Researcher: The target is a bacterial AbiEi antitoxin C-terminal domain-containing protein: MFKLIRDLRGLPESTKRIFALQDLKALLPAHGPDAFKLVITRLQKRGELNRLCRGIYMLPDCALKGSDLLGHVAARLRAAQFNYVSLETVLSAAGLISQIPLSRITLMSSGRSSVISCGRYGEIEFVHTGKKASELARELTYSAQLQNWQASVALALQDMKDTRRDTGVVDWEAAREFI

The starting minibinder is: IELTAPVLRRMRDGNMSGYYDAIILLAQASSAESSRENKKQLQEILSGLEEGAEELDPLFLKMIREAE

Computed backbone of the complex, before any changes:
């Protein structure tokens, strides 16, 4: 039981990492599905592993917080899909929206629109886009801090219009310098 | 450019983690490419990747082997 936690803590920068269920299964290859589930449940009850949302876990001393934590979770939830941080998250970071809800990250995604709750850690909003990754590539910059691609301000503004978000909250005078 | 080689190796091995990272990085490289022939080849690879084809274009597979 504690061998799994020791192995996780031994990984580089383990306090800045989250783990998908498949990562945990890889460390317990001899366990059948029922035995594996029991181990995970017992570790949660003992406070040795914290569940962020379905299939995503962290060590109790994880240092990731706020939008950084949520960005890491989003990347693992939809690793097989195209995603990028956009909309109010990008615009707020650029100072174009005065306030956004606490602990929320918003991404465009090739998957369906959905809101994922991480409980007290906040929410992840996925908003569907049919646009291709290669089409948008010039407007995307990778953020190691968020573990996600991030839209330019120009792309985030276009995404606001395309998805019918409230653009009245945007400081349009300031937005002109981003074109 | 060298950032794409590890991603391409994982995709060759069936690990789709980083699939869209590779597409984005290759598209950015194509935009910066000055050779018309090289740019055309990169764009053909990108078209094949974004169509979701599991059987990759022979040029793309050659690039993976040469990146090693």
């Amino acid at each position: 039981m504690f061998k799994l936690i020791r192995d996780l803590r031994g990984l580089p920068e383990s306090t800045k990492r989250i783990f998908a269920l498949q990562d945990l299964k890889a460390l317990l290859p001899a366990h059948g599905p029922d035995a594996f589930k029991l181990v995970i449940t017992r570790l949660q009850k003992r406070g040795e592993l914290n569940r962020l949302c379905r299939g995503i876990y962290m060590l109790p001393d994880c240092a990731l917080k706020g939008s950084d934590l949520l960005g890491h979770v989003a990347a693992r939830l939809r690793a097989a899909q195209f995603n990028y941080v956009s909309l109010e998250t990008v615009l707020s970071a650029a100072g174009l929206i005065s306030q956004i809800p606490l602990s929320r990250i918003t991404l465009m995604s090739s998957g369906r629109s959905s809101v994922i709750s991480c409980g007290r850690y906040g929410e992840i909003e996925f908003v569907h886009t049919g646009k291709k990754a290669s089409e948008l590539a010039r407007e995307l910059t990778y953020s190691a801090q968020l573990q996600n691609w991030q839209a330019s301000v120009a792309l985030a503004l276009q995404d606001m219009k395309d998805t019918r978000r409230d653009t009245g909250v945007v400081d349009w005078e300031a937005a002109r310098e981003f074109i | 450019i060298e950032l794409t080689a590890p991603v391409l190796r994982r995709m060759r091995d069936g690990n789709m983690s980083g699939y869209y990272d590779a597409i984005i990085l290759l598209a950015q490289a194509s935009s910066a490419e000055s050779s018309r022939e090289n740019k055309k080849q990169l764009q053909e690879i990108l078209s094949g990747l974004e169509e979701g084809a599991e059987e990759l274009d022979p040029l793309f597979l050659k690039m993976i082997r040469e990146a090693e």

Modeller: All structures and binding outcomes here are predicted from modelled complexes, not measured.

Researcher: What does Y20Q+D21T+Q28I do? Binder Tyr20 rests against target Gln81 and Phe82, Asp21 hydrogen-bonds to target Trp149, and Gln28 to the backbone of target Ala137 and Leu140.

Modeller: That design is predicted to bind much worse, with no reliable placement on the target. Isoleucine cannot make Gln28's side-chain hydrogen bonds, which may contribute. The starting design remains the reference, the best so far.

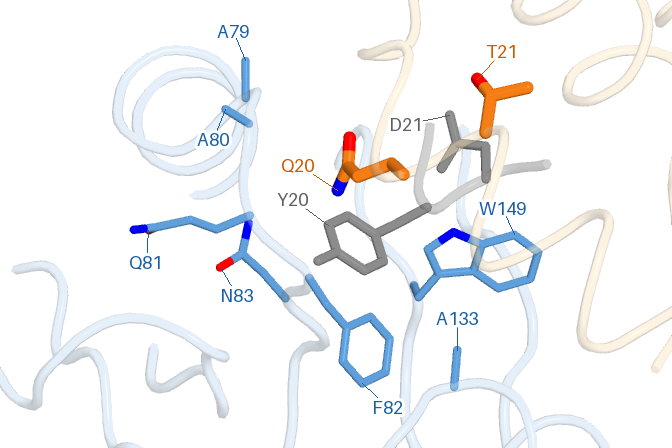
Y20Q and D21T near target Gln81, Phe82 and Trp149, with old side chains gray, new ones orange and target residues blue. These views use one predicted model apiece and draw its polar contacts as dashes; only those that persist from model to model count as bonds in the text.

Researcher: And E50H? Glu50, on the binder's second helix, hydrogen-bonds to target Ser134.

Modeller: It is expected to be a weaker binder, and its position is uncertain. Histidine may lack the reach or charge that suits the serine hydroxyl.

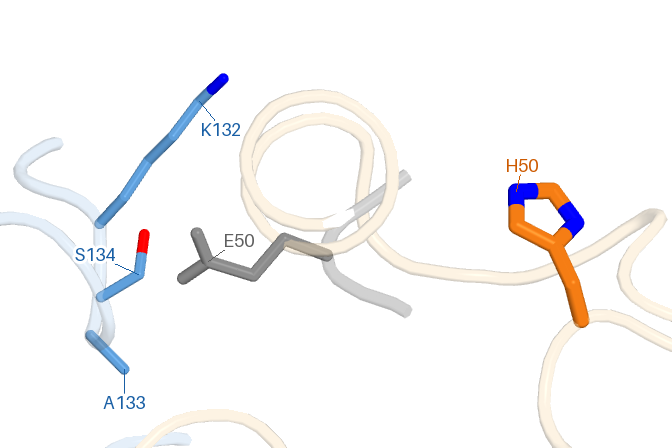
E50H laid onto the earlier pose, beside target Lys132, Ala133 and Ser134.

Researcher: What about I24V+Q28R+E50P? Besides Gln28 and Glu50, this changes binder Ile24, which nestles among target Phe82, Ala133, Ala137, Leu140 and Trp149.

Modeller: It is predicted to bind far worse, without a trustworthy pose. Valine could underfill that hydrophobic patch, arginine could disrupt the backbone bonds, and proline could distort the second helix. Their effects cannot be separated.

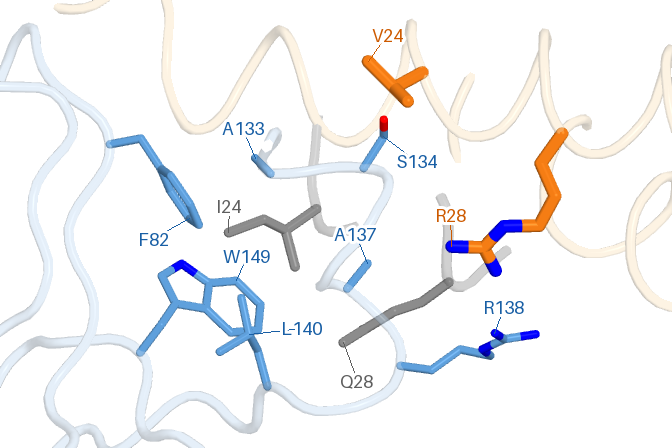
I24V and Q28R laid onto the earlier pose, near target Phe82, Ala137, Leu140 and Trp149.

Researcher: Suppose Y20N alone replaces the binder's ring against target Gln81 and Phe82.

Modeller: This is expected to be a much stronger binder and becomes the reference. Asn20 keeps both neighbours, hydrogen-bonds to the backbone of target Asn83, and pairs its own backbone with that of target Ala79. Binder Tyr19 now reaches target Ala80, and binder Ile1 meets target Tyr142 and Trp149, though a little packing on target Ser134 and Ala137 goes. A compact polar side chain probably lets the helix settle against this loop.

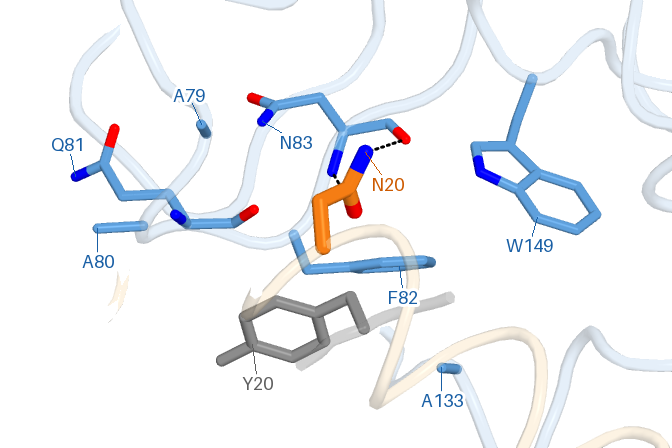
Y20N beside the target loop from Ala79 to Asn83.

Researcher: How does L25Y fare on top of that? Binder Leu25 lies against target Trp149.

Modeller: The design is predicted to bind much worse. Tyr25 still touches Trp149, and binder Ile23 and Gln28 gain contacts, but binder Ile1 loses target Tyr142 and Trp149. The bulkier ring may displace the binder's N-terminus.

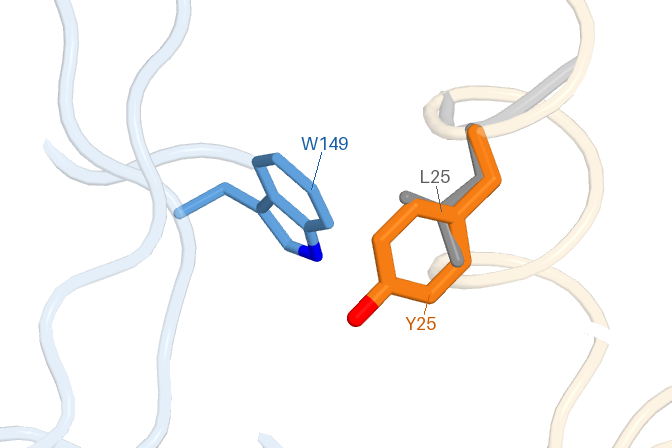
L25Y next to target Trp149.

Researcher: Take N20Y+E37K+L56A. Binder Asn20 bonds to the target loop, while Glu37 and Leu56 have no lasting target contact.

Modeller: A far weaker binder is expected. Tyr20 touches only target Gln81 and Phe82, and the contacts that came with asparagine disappear. That mirrors Y20N, pointing to tyrosine as the likely cause, though the other replacements could contribute. The reference keeps Asn20.

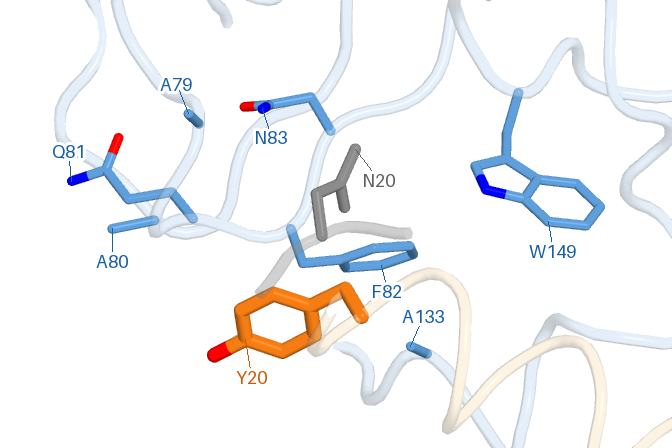
N20Y beside target Ala79, Gln81, Phe82 and Asn83.

Researcher: And N15V+N20H+E37K? Of these binder residues, only Asn20 steadily touches the target, along that same loop.

Modeller: It is predicted to bind better, and all three replacements enter the reference. His20 sits against target Gln81 and Phe82 and hydrogen-bonds to Gln81's backbone. The binder shifts, giving up its Ile1 and Tyr19 contacts, while its Pro6 and Arg9 reach target Gln22 and Pro6 also meets target Lys25. Val15 and Lys37 make no steady contact. Histidine plausibly suits the loop, and the others may act indirectly, but none can be credited alone.

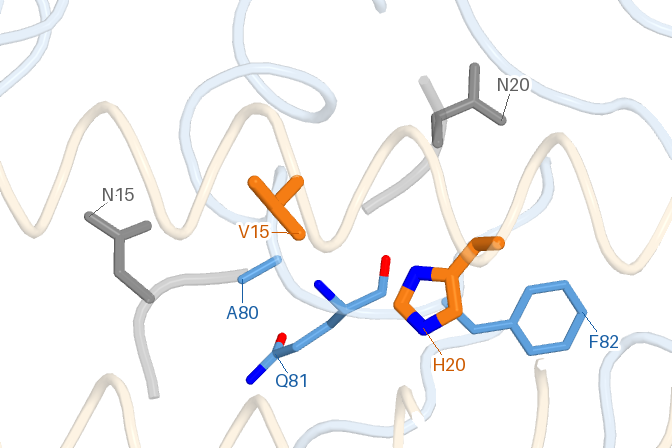
N20H and N15V with the old binder laid onto the new pose, near target Ala80, Gln81 and Phe82.

Researcher: What happens with R10Y+H20L+E54D? Binder Arg10 touches target Gln22 and Ala26 and forms a salt bridge with target Asp23. His20 bonds to the loop, and binder Glu54 pairs with target Lys132.

Modeller: This design is predicted to bind far worse and finds no dependable pose. Tyrosine lacks the positive charge, leucine's side chain cannot hydrogen-bond, and aspartate has less reach. Any of these could matter.

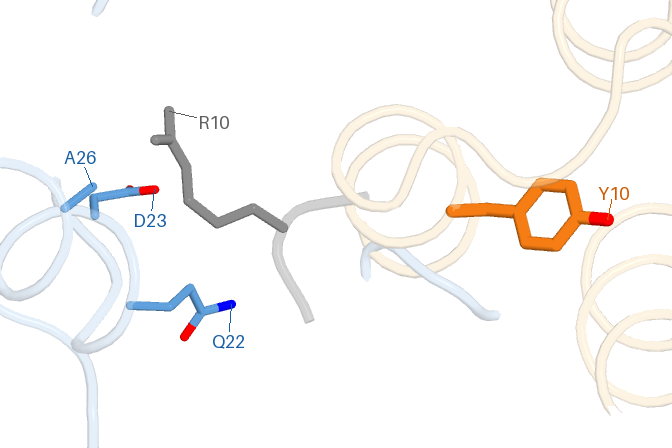
R10Y laid onto the earlier pose, near target Gln22, Asp23 and Ala26.

Researcher: What about I24D, where the binder meets the patch around target Phe82, Leu140 and Trp149?

Modeller: It is expected to be a much weaker binder, with no convincing placement. Burying a carboxylate among nonpolar side chains is probably costly, on top of losing isoleucine's packing.

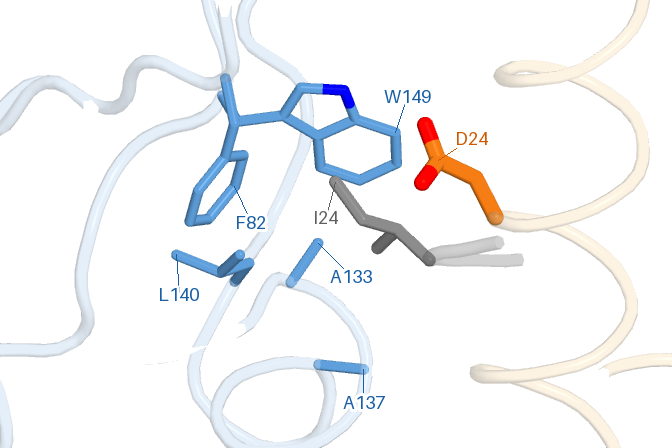
I24D laid onto the earlier pose, among target Phe82, Ala133, Ala137, Leu140 and Trp149.

Researcher: Consider R10N+R12I+E54Q. Binder Arg10 and Glu54 pair with target Asp23 and Lys132, and binder Arg12 leans on target Ala80.

Modeller: The design is predicted to bind worse. Asn10 keeps target Gln22 and hydrogen-bonds to target Arg76, but Ile12 and Gln54 only graze their partners. Both salt bridges vanish, and new contacts, including a backbone bond from binder Ser17 to target Ala79, apparently fail to compensate.

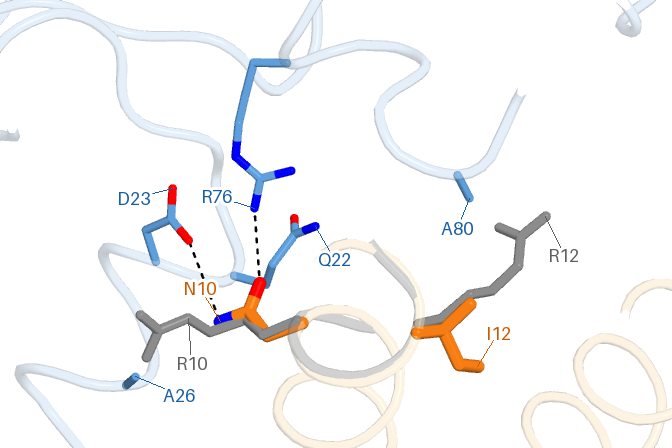
R10N and R12I near target Gln22, Asp23, Arg76 and Ala80.

Researcher: And D13F+A27G+E50Q? Binder Asp13 hydrogen-bonds to target Gln22, pairs with target Arg76 and touches target Ala79. Binder Ala27 and Glu50 both meet target Ser134.

Modeller: A much weaker binder is expected, and no pose is well supported. Phenylalanine cannot supply Asp13's polar bonds, and glycine may loosen the helix, but neither effect is isolated.

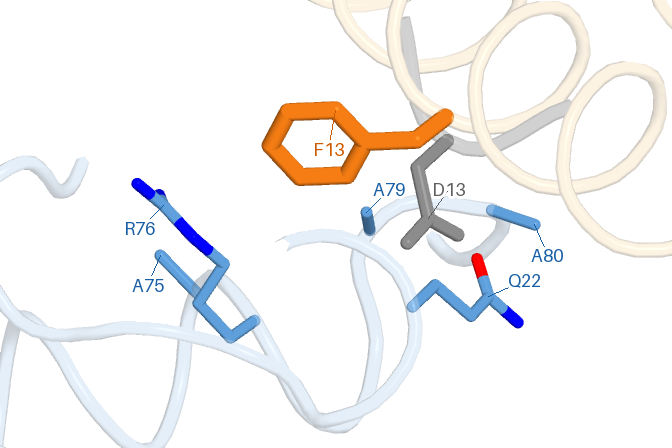
D13F near target Gln22, Arg76 and Ala79.

Researcher: How about R10K+D13E+L25I? The binder's old residues here meet target Asp23, Arg76 and Trp149 respectively, among other partners.

Modeller: It is predicted to bind far worse. Both salt bridges persist, Glu13 keeps Asp13's other partners, and Ile25 still touches Trp149. Lys10 loses the packing against target Gln22 and Ala26, but that hardly explains so large a drop. Exact side-chain shape may matter.

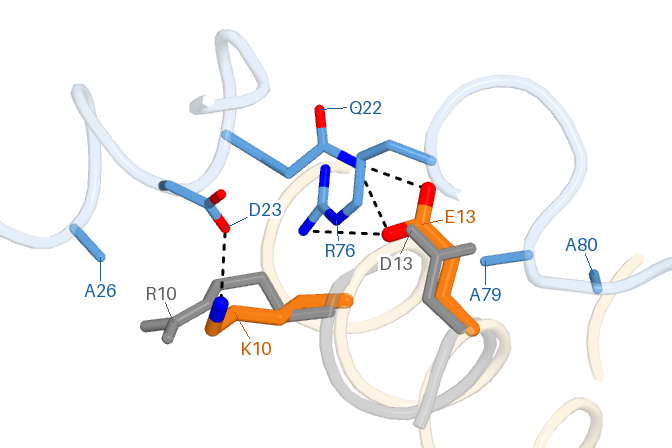
D13E and R10K near target Gln22, Asp23, Ala26 and Arg76.

Researcher: What does P6K+R12Q+M16Y do? Binder Pro6 rests on target Gln22 and Lys25, and binder Arg12 and Met16 on target Ala80.

Modeller: It is expected to be a far weaker binder, with its placement unresolved. Lys6 might repel target Lys25, and Tyr16 might crowd the loop. The reference stands.

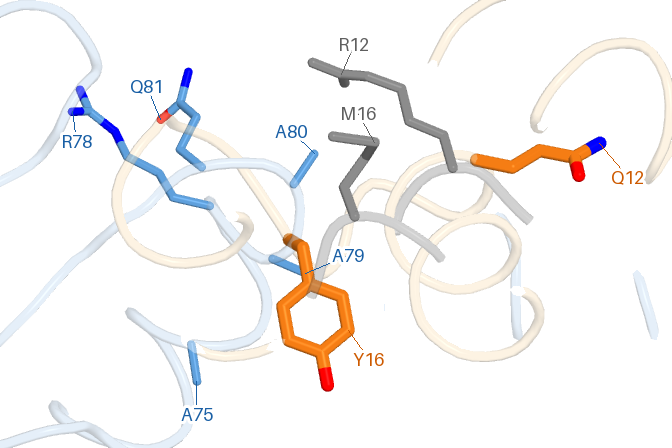
M16Y and R12Q laid onto the earlier pose, near target Arg78, Ala79 and Ala80.

Researcher: And D57F? Asp57, on the binder's second helix, only brushes target Ala80.

Modeller: That design is predicted to bind worse. Phe57 packs against Ala80, and binder Ser17 and Leu46 gain contacts. However, binder Arg9 leaves target Gln22, and binder Asp13 loses its salt bridge to target Arg76. The ring may nudge the binder away from more valuable interactions.

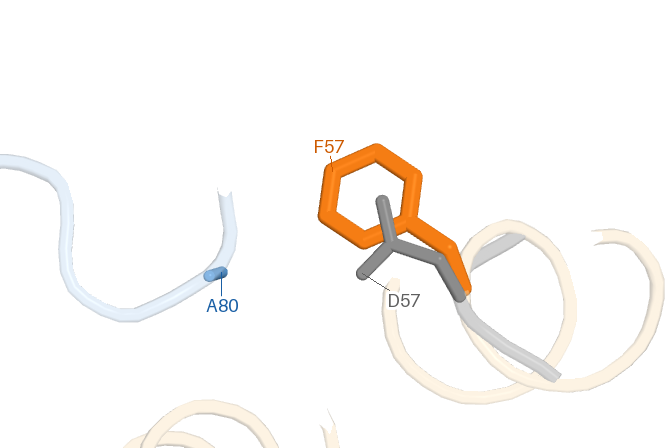
D57F beside target Ala80.

Researcher: What about A27M+Q28V+L46K? Binder Ala27 sits against target Ser134, which binder Leu46 just skims, and Gln28 bonds to the backbone of target Ala137 and Leu140.

Modeller: It is predicted to bind much worse, without a credible pose. Methionine may be too large for alanine's place, and valine cannot make glutamine's hydrogen bonds, though the blame cannot be assigned.

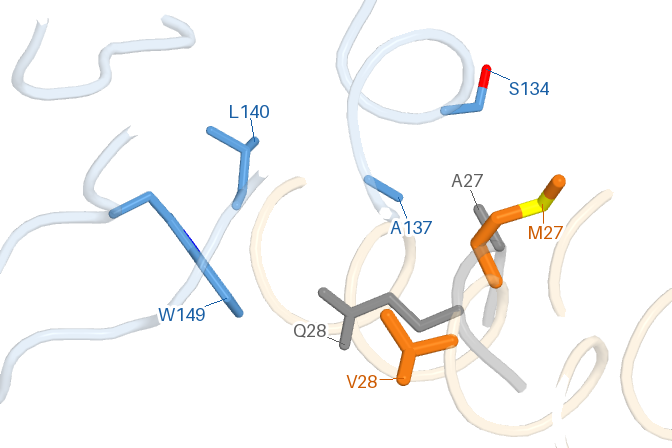
Q28V and A27M near target Ser134, Ala137, Leu140 and Trp149.

Researcher: Which design is best overall?

Modeller: The one carrying N15V+Y20H+E37K, which has a confidently modelled interface and is predicted to bind far better than the start: IELTAPVLRRMRDGVMSGYHDAIILLAQASSAESSRKNKKQLQEILSGLEEGAEELDPLFLKMIREAE

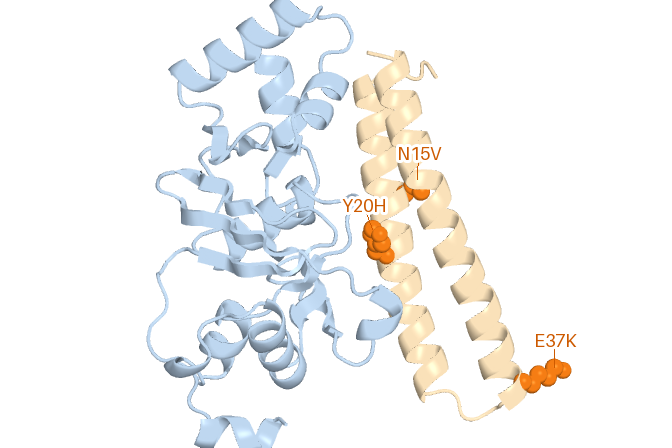
The final complex, with the target pale blue, the binder pale orange and side chains that differ from the start as orange spheres.

Researcher: What does this target want from a binder?

Modeller: The predictions favor an interface carried mainly by the first helix. Binder Ile24 supplies a nonpolar side chain for the patch around target Phe82, Leu140 and Trp149, with Leu25 alongside. At binder position 20, they favor asparagine or, in the best combination, histidine over tyrosine. Both hydrogen-bond to the target loop's backbone. Binder Glu50 is preferred to histidine beside target Ser134.

With less certainty, since these changed only in combinations, they favor keeping the binder's Arg10, Asp13 and Glu54 opposite target Asp23, Arg76 and Lys132. The same goes for hydrogen-bonding Asp21 and Gln28, small Ala27, and packing from Pro6, Arg12 and Met16.

They disfavor aspartate at binder position 24, tyrosine at 25 and phenylalanine at 57. Even replacements that preserve charge and most contacts can together weaken predicted binding.